# Designing a minibinder against ribosomal protein uS8

The target is uS8, a protein of the small ribosomal subunit, here from the Parcubacteria group. The site spans helix residues, strands and neighboring loops, and mixes charged, polar and nonpolar side chains.

Target sequence: MTDPIADMLTRIKNAYAVKKETVSVPYSKFKYALAQVLGKEGFVMEVERKGRGVKRTIAIKLNYVEGEPAVTNFKRISKPGQRTYSGYSEISKHRRGRGMAILSTPQGLLTDKEARKNKIGGEILCEIW

Starting 94-residue binder: MDLRLLEEALDILWQAYGVLREDEVSVDAMRELIDRAMERLGGSPEAHEIAAELREDVDAFEANGASEADRYDMQFTLFQLMGLVEELIPEAEQ

Here is the predicted structure of the unmutated complex.
Amino acid sequence: MTDPIADMLTRIKNAYAVKKETVSVPYSKFKYALAQVLGKEGFVMEVERKGRGVKRTIAIKLNYVEGEPAVTNFKRISKPGQRTYSGYSEISKHRRGRGMAILSTPQGLLTDKEARKNKIGGEILCEIW
Amino acid sequence: MDLRLLEEALDILWQAYGVLREDEVSVDAMRELIDRAMERLGGSPEAHEIAAELREDVDAFEANGASEADRYDMQFTLFQLMGLVEELIPEAEQ
């Protein structure tokens, strides 16, 4: 079963590993919204849609702080065939210092801090540190 | 807008989310639930715009062989519609 979110996260991680300035992934509005959350939180710099129609891509500019990647790792949590849903009070168990989780909720894609503040649960997409 | 209709629409949209969580997503069920919700939301131009996008997502999902990418796009757009309906429900009831 294909996992387009895991694919996107893996492509970003691999791009960081070889110190690229940018990485491109196939466009979807869900992936674009997720990339925008990553940008808002500083895990990437810029997120732009490029191209048109079915060949649209998301161009992601990577963020290096003092020469080091802003992201150490991604962990895919909810997967096709085994989706993970959580209440807002149960999601912070896996954070590590500055790490966070991202959830898909009816109020949009939220960080674990935002989900707790808004008292809303959802599907845990990934963890980032 | 009529509070009863808004609440009915939201309940119907939650049923649509239930359909999306099934192992095999029924396109016919999704379309039927969208139509039923929009019967209650006829007075909102914003809801019509989001519903049009949601119907496009359902069409793409069907056309692309029930792809996971299109499933997530449907979920995203469905949540936008649910969020709009929740905002239309008056806070005075609190």

Nothing here is measured: every structure and outcome is computed. Each trial makes one or more swaps in the binder and is compared with the parent, the best design so far.

## Trial 1

What happens when F76L and E93R are made together in helix 4?

Prediction: The pair is predicted to boost binding and is carried forward. Leu76 keeps the phenylalanine's contacts with target Lys29 and Phe30 but not Ala33, and binder Ala69 loosens from target Pro4. Binder position 93 has no lasting contact before or after. The contacts do not explain the gain, and neither swap can be credited alone.

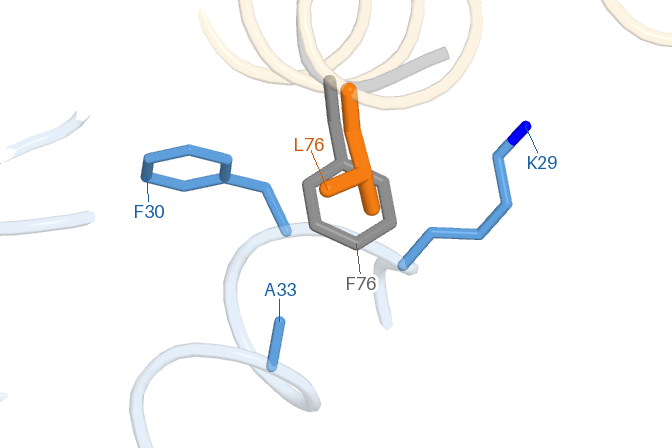
F76L beside target Lys29, Phe30 and Ala33, with the old side chain gray, the new one orange and target residues blue. Throughout, dashed lines are the polar contacts of just the one model drawn; some don't hold up in repeat predictions, and the text doesn't count them.

## Trial 2

How does R21D, a charge reversal in helix 1, fare?

Prediction: It is predicted to diminish binding sharply. Like the arginine, Asp21 rests against target Tyr85, and it adds a hydrogen bond there. Other hydrogen bonds appear too, but binder Tyr72 loses its bond to target Arg83. That loss may contribute, though the contacts leave the size of the drop unexplained.

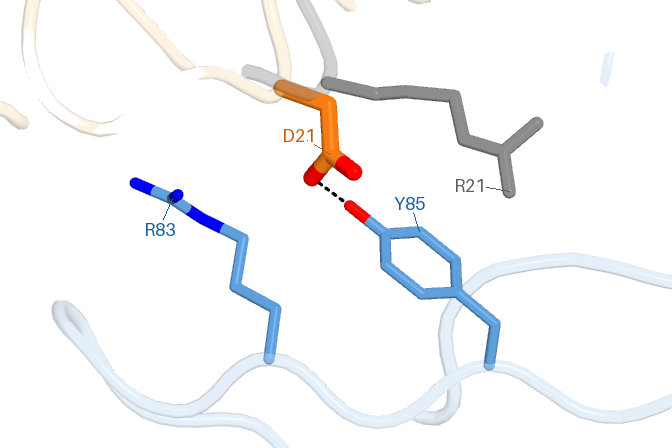
R21D with target Arg83 and Tyr85.

## Trial 3

What does E53D do in helix 3?

Prediction: Binding is predicted to stay about the same, so the parent stands. Glu53 forms a salt bridge with target Lys29, which the shorter aspartate hardly reaches. This bridge seems dispensable, perhaps because binder Asp57 also pairs with that lysine.

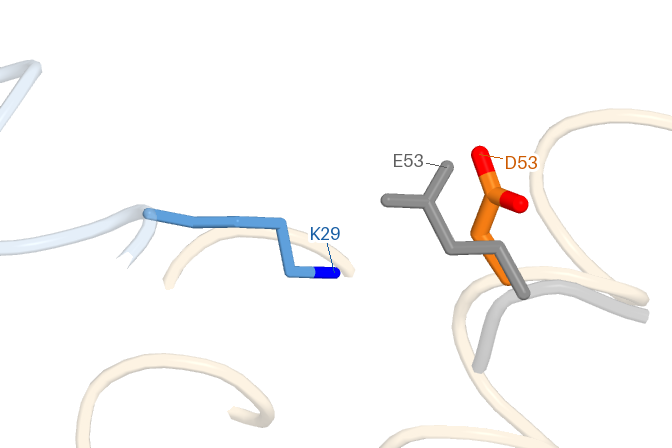
E53D with target Lys29.

## Trial 4

What follows from F79M in helix 4?

Prediction: The swap is predicted to diminish binding greatly. Met79 retains the contacts with target Thr105 and Pro106 and adds Gly108, while binder Tyr17 reaches Pro106. A flexible chain probably fits this loop less well than a flat ring, despite touching more of it.

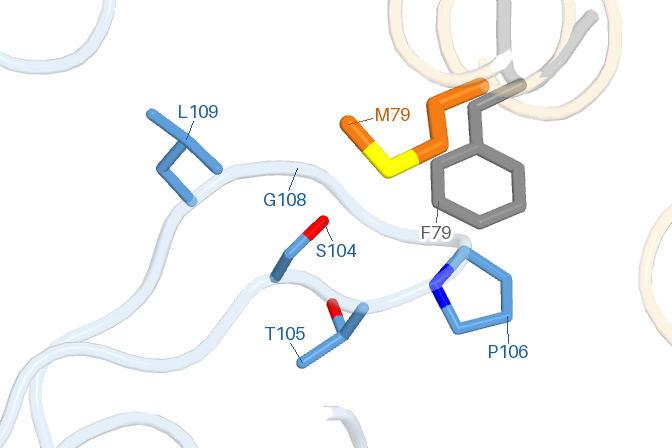
F79M with target residues including Thr105, Pro106 and Gly108.

## Trial 5

How do R71S and Q75I fare together in helix 4?

Prediction: Together they are predicted to diminish binding. Ser71 hydrogen-bonds to target Arg83, removing a pairing of like charges, but Ile75 cannot keep the glutamine's hydrogen bond to target Ser104. Binder Glu68 also loses its salt bridge to Arg83 and its contacts with target Pro4 and Pro80. These losses may outweigh the gains, but neither swap is isolated.

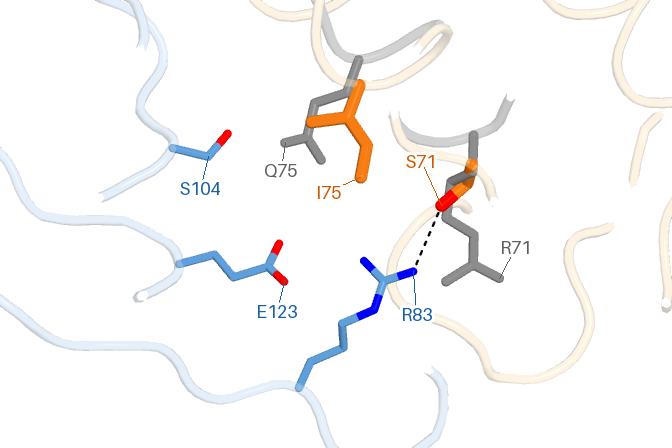
R71S and Q75I with target Arg83, Ser104 and Glu123.

## Trial 6

What is the effect of L76M in helix 4?

Prediction: Little change in binding is expected, and Leu76 stays. Both side chains lie against target Lys29 and Phe30, suggesting that either greasy shape serves.

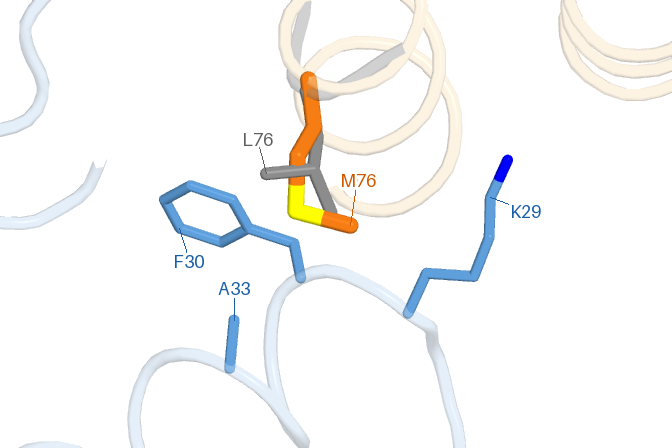
L76M with target Lys29, Phe30 and Ala33.

## Trial 7

What happens with D57K in helix 3?

Prediction: This reversal is predicted to diminish binding severely, and the variant cannot be placed on the target with confidence. Asp57 forms a salt bridge with target Lys29, so a lysine here would presumably replace attraction with repulsion.

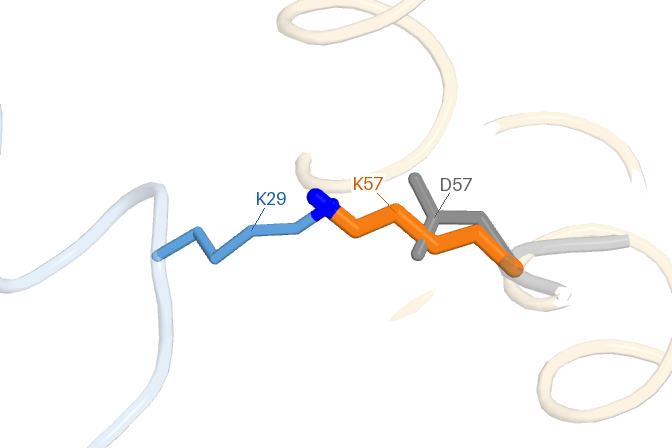
D57K with target Lys29, the variant laid onto the parent's pose.

## Trial 8

How does A69D in helix 4 affect binding?

Prediction: It is predicted to boost binding, giving a new parent. Ala69 only grazes target Pro4, whereas Asp69 sits against Pro4 and Ser28 and forms a salt bridge with Lys31. Added reach and complementary charge probably both help.

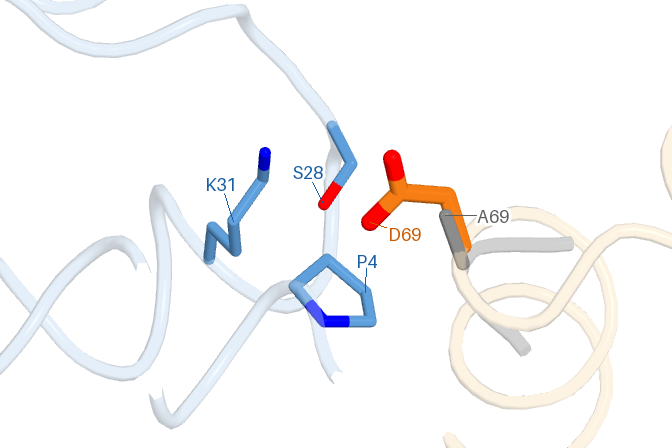
A69D with target Pro4, Ser28 and Lys31.

## Trial 9

What comes of F79W in helix 4?

Prediction: The larger ring is predicted to diminish binding. Trp79 still covers target Thr105 and Pro106 and adds a hydrogen bond to Ser104, so the contacts show no obvious fault. With methionine also falling short, phenylalanine's particular size and shape seem to suit this spot.

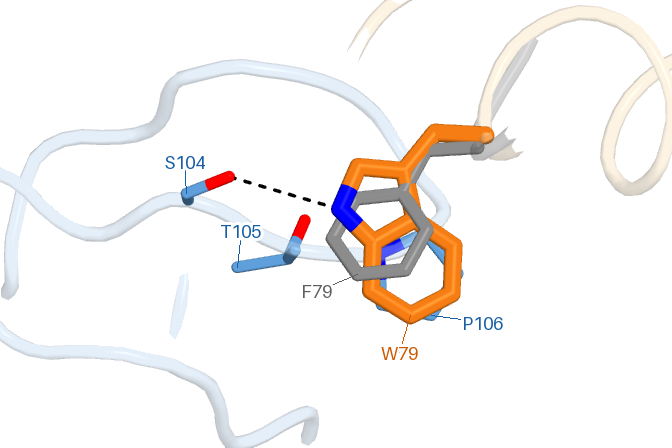
F79W with target Ser104, Thr105 and Pro106.

## Trial 10

What does L76Y do in helix 4?

Prediction: Predicted binding is essentially unchanged, and the parent is kept. In this comparison, both leucine and tyrosine touch target Lys29, Phe30 and Ala33. The patch appears to accept aromatic and aliphatic side chains alike.

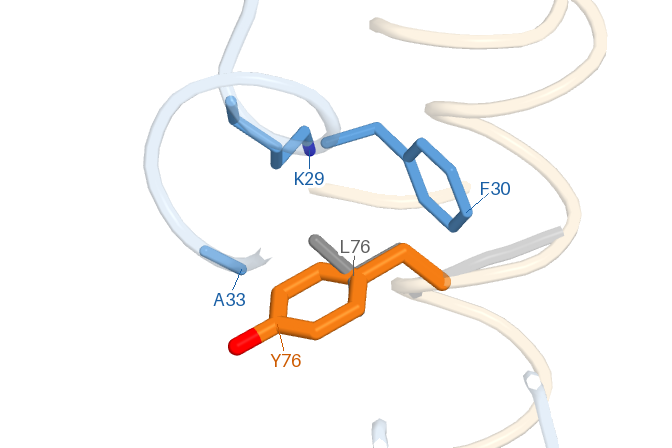
L76Y with target Lys29, Phe30 and Ala33.

## Trial 11

How does E86M fare in helix 4?

Prediction: The swap is predicted to boost binding and joins the parent. Glu86 has no stable partner, but Met86 settles against target Pro106, and binder Tyr17 gains contact with target Tyr85. A nonpolar chain likely suits the proline ring better than a carboxylate does.

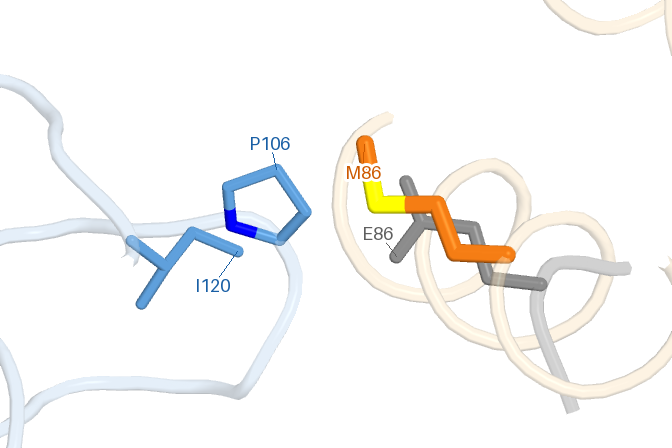
E86M with target Pro106 and Ile120.

## Trial 12

What is the result of D57N in helix 3?

Prediction: Removing the charge is predicted to diminish binding. Asn57 loses the salt bridge to target Lys29, and a new hydrogen bond from binder Gln80 to that lysine apparently fails to compensate. Together with D57K, this suggests that the negative charge matters.

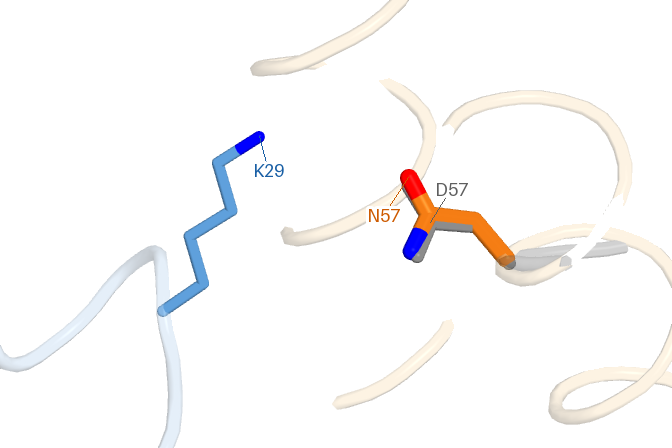
D57N with target Lys29.

## Trial 13

What follows from Q75M in helix 4?

Prediction: It is predicted to diminish binding. Gln75 hydrogen-bonds to target Ser104 and Glu123, which methionine merely brushes. Packing shifts elsewhere too, with binder Met86 leaving target Pro106. As the isoleucine in trial 5 also hints, this polar spot seems to need a hydrogen-bonding partner.

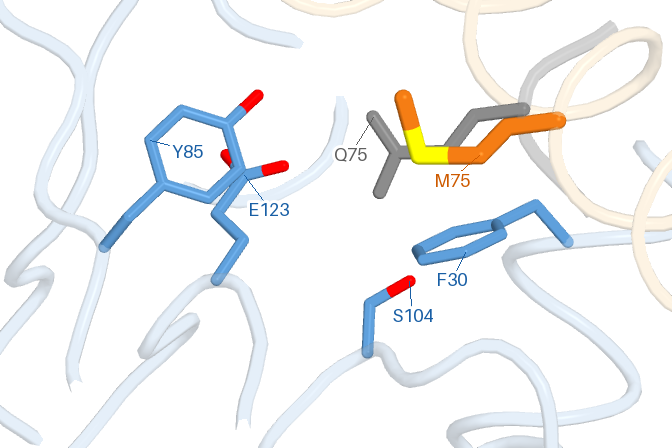
Q75M with target Phe30, Tyr85, Ser104 and Glu123.

## Trial 14

How does Y72Q in helix 4 turn out?

Prediction: The swap is predicted to diminish binding steeply. Tyr72 lies against target Ile5, Phe30 and Glu123 and hydrogen-bonds to target Arg76, Arg83 and Glu123. Gln72 keeps only the Ile5 and Phe30 contacts, and binder Arg71 leaves Arg83. Tyrosine probably succeeds by combining a ring for packing with a hydroxyl that reaches the charged cluster.

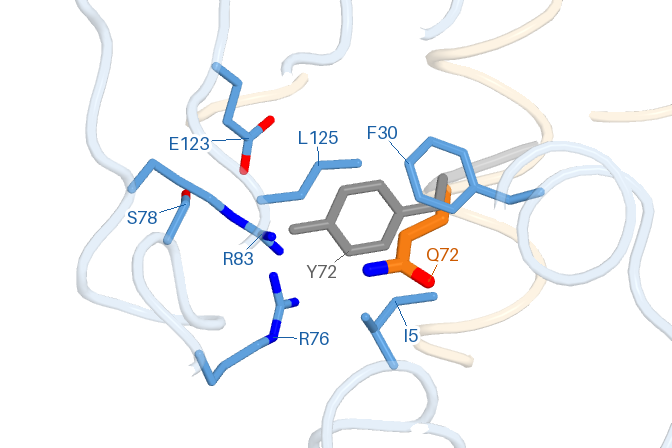
Y72Q with target residues including Ile5, Phe30, Arg76, Arg83 and Glu123.

## Trial 15

What happens when Y17F in helix 1 is combined with E68D in helix 4?

Prediction: The pair is predicted to leave binding about level and is not kept. Phe17 meets target Tyr85 as the tyrosine does. Asp68 preserves the contact with target Pro4 and the salt bridge to Arg83, but loses Pro80 and sits near the like-charged target Asp3. Binder Arg71 gains a hydrogen bond to Tyr85. Small effects could be canceling.

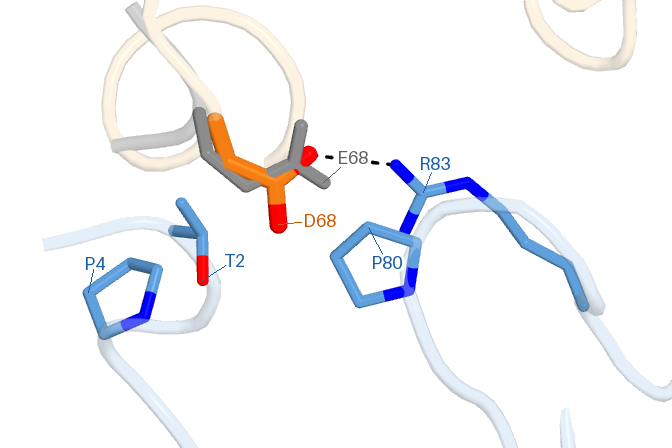
E68D with target Thr2, Pro4, Pro80 and Arg83.

## Trial 16

What is the effect of R71W in helix 4?

Prediction: Tryptophan is predicted to diminish binding. It keeps the packing against target Arg83 without the like charge, but binder Tyr17 loses contact with target Tyr85. The bulky ring may disturb its neighbors.

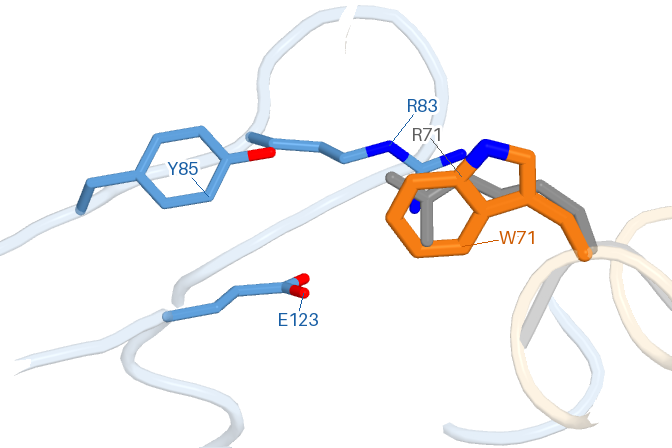
R71W with target Arg83, Tyr85 and Glu123.

## Trial 17

What does D73S do in helix 4?

Prediction: It is predicted to diminish binding heavily. Asp73 hydrogen-bonds to the backbone of target Lys29 and Phe30, whereas Ser73 only rests against Lys29. Binder Asp69 gains a hydrogen bond to target Ser28, but that apparently cannot replace the backbone anchor.

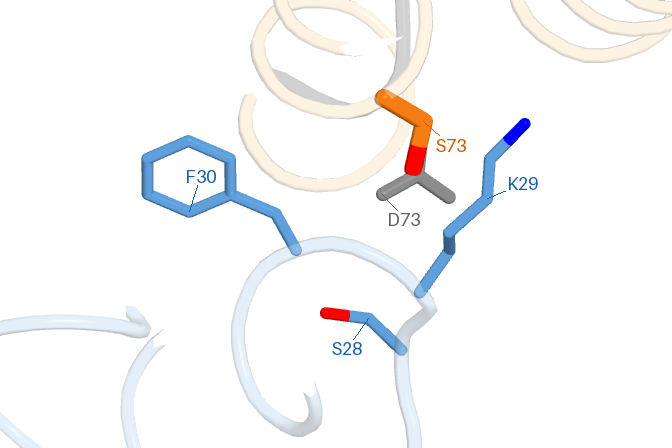
D73S with target Ser28, Lys29 and Phe30.

## The best design

The best design, from trial 11, carries A69D, F76L, E86M and E93R. It is predicted to bind far better than the starting design, with a confidently modeled interface.

Final sequence: MDLRLLEEALDILWQAYGVLREDEVSVDAMRELIDRAMERLGGSPEAHEIAAELREDVDAFEANGASEDDRYDMQLTLFQLMGLVMELIPEARQ

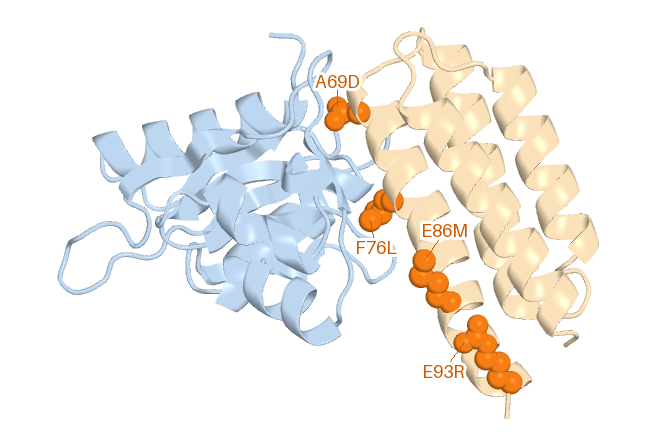
The final complex, with the target pale blue, the binder pale orange and side chains that differ from the start as orange spheres.

## What this target wants

The predictions favor an interface carried by binder helix 4. Its core is Tyr72, bridging nonpolar and charged target residues; Asp73, holding the backbone of target Lys29 and Phe30; Gln75, bonding to target Ser104 and Glu123; and Phe79, covering target Thr105 and Pro106.

Around that core, they favor acids at binder positions 57 and 69, facing target Lys29 and Lys31, and nonpolar methionine at 86, against target Pro106. Binder Arg21 and Arg71 outperform the replacements tried. Binder position 76 accepts leucine, methionine or tyrosine, and 53 accepts either acid.

The predictions argue against neutralizing or reversing binder Asp57, making position 21 acidic, making 75 nonpolar, shortening 72 or 73, and replacing Phe79 with a more flexible or bulkier side chain. Extra contacts alone do not guarantee stronger predicted binding.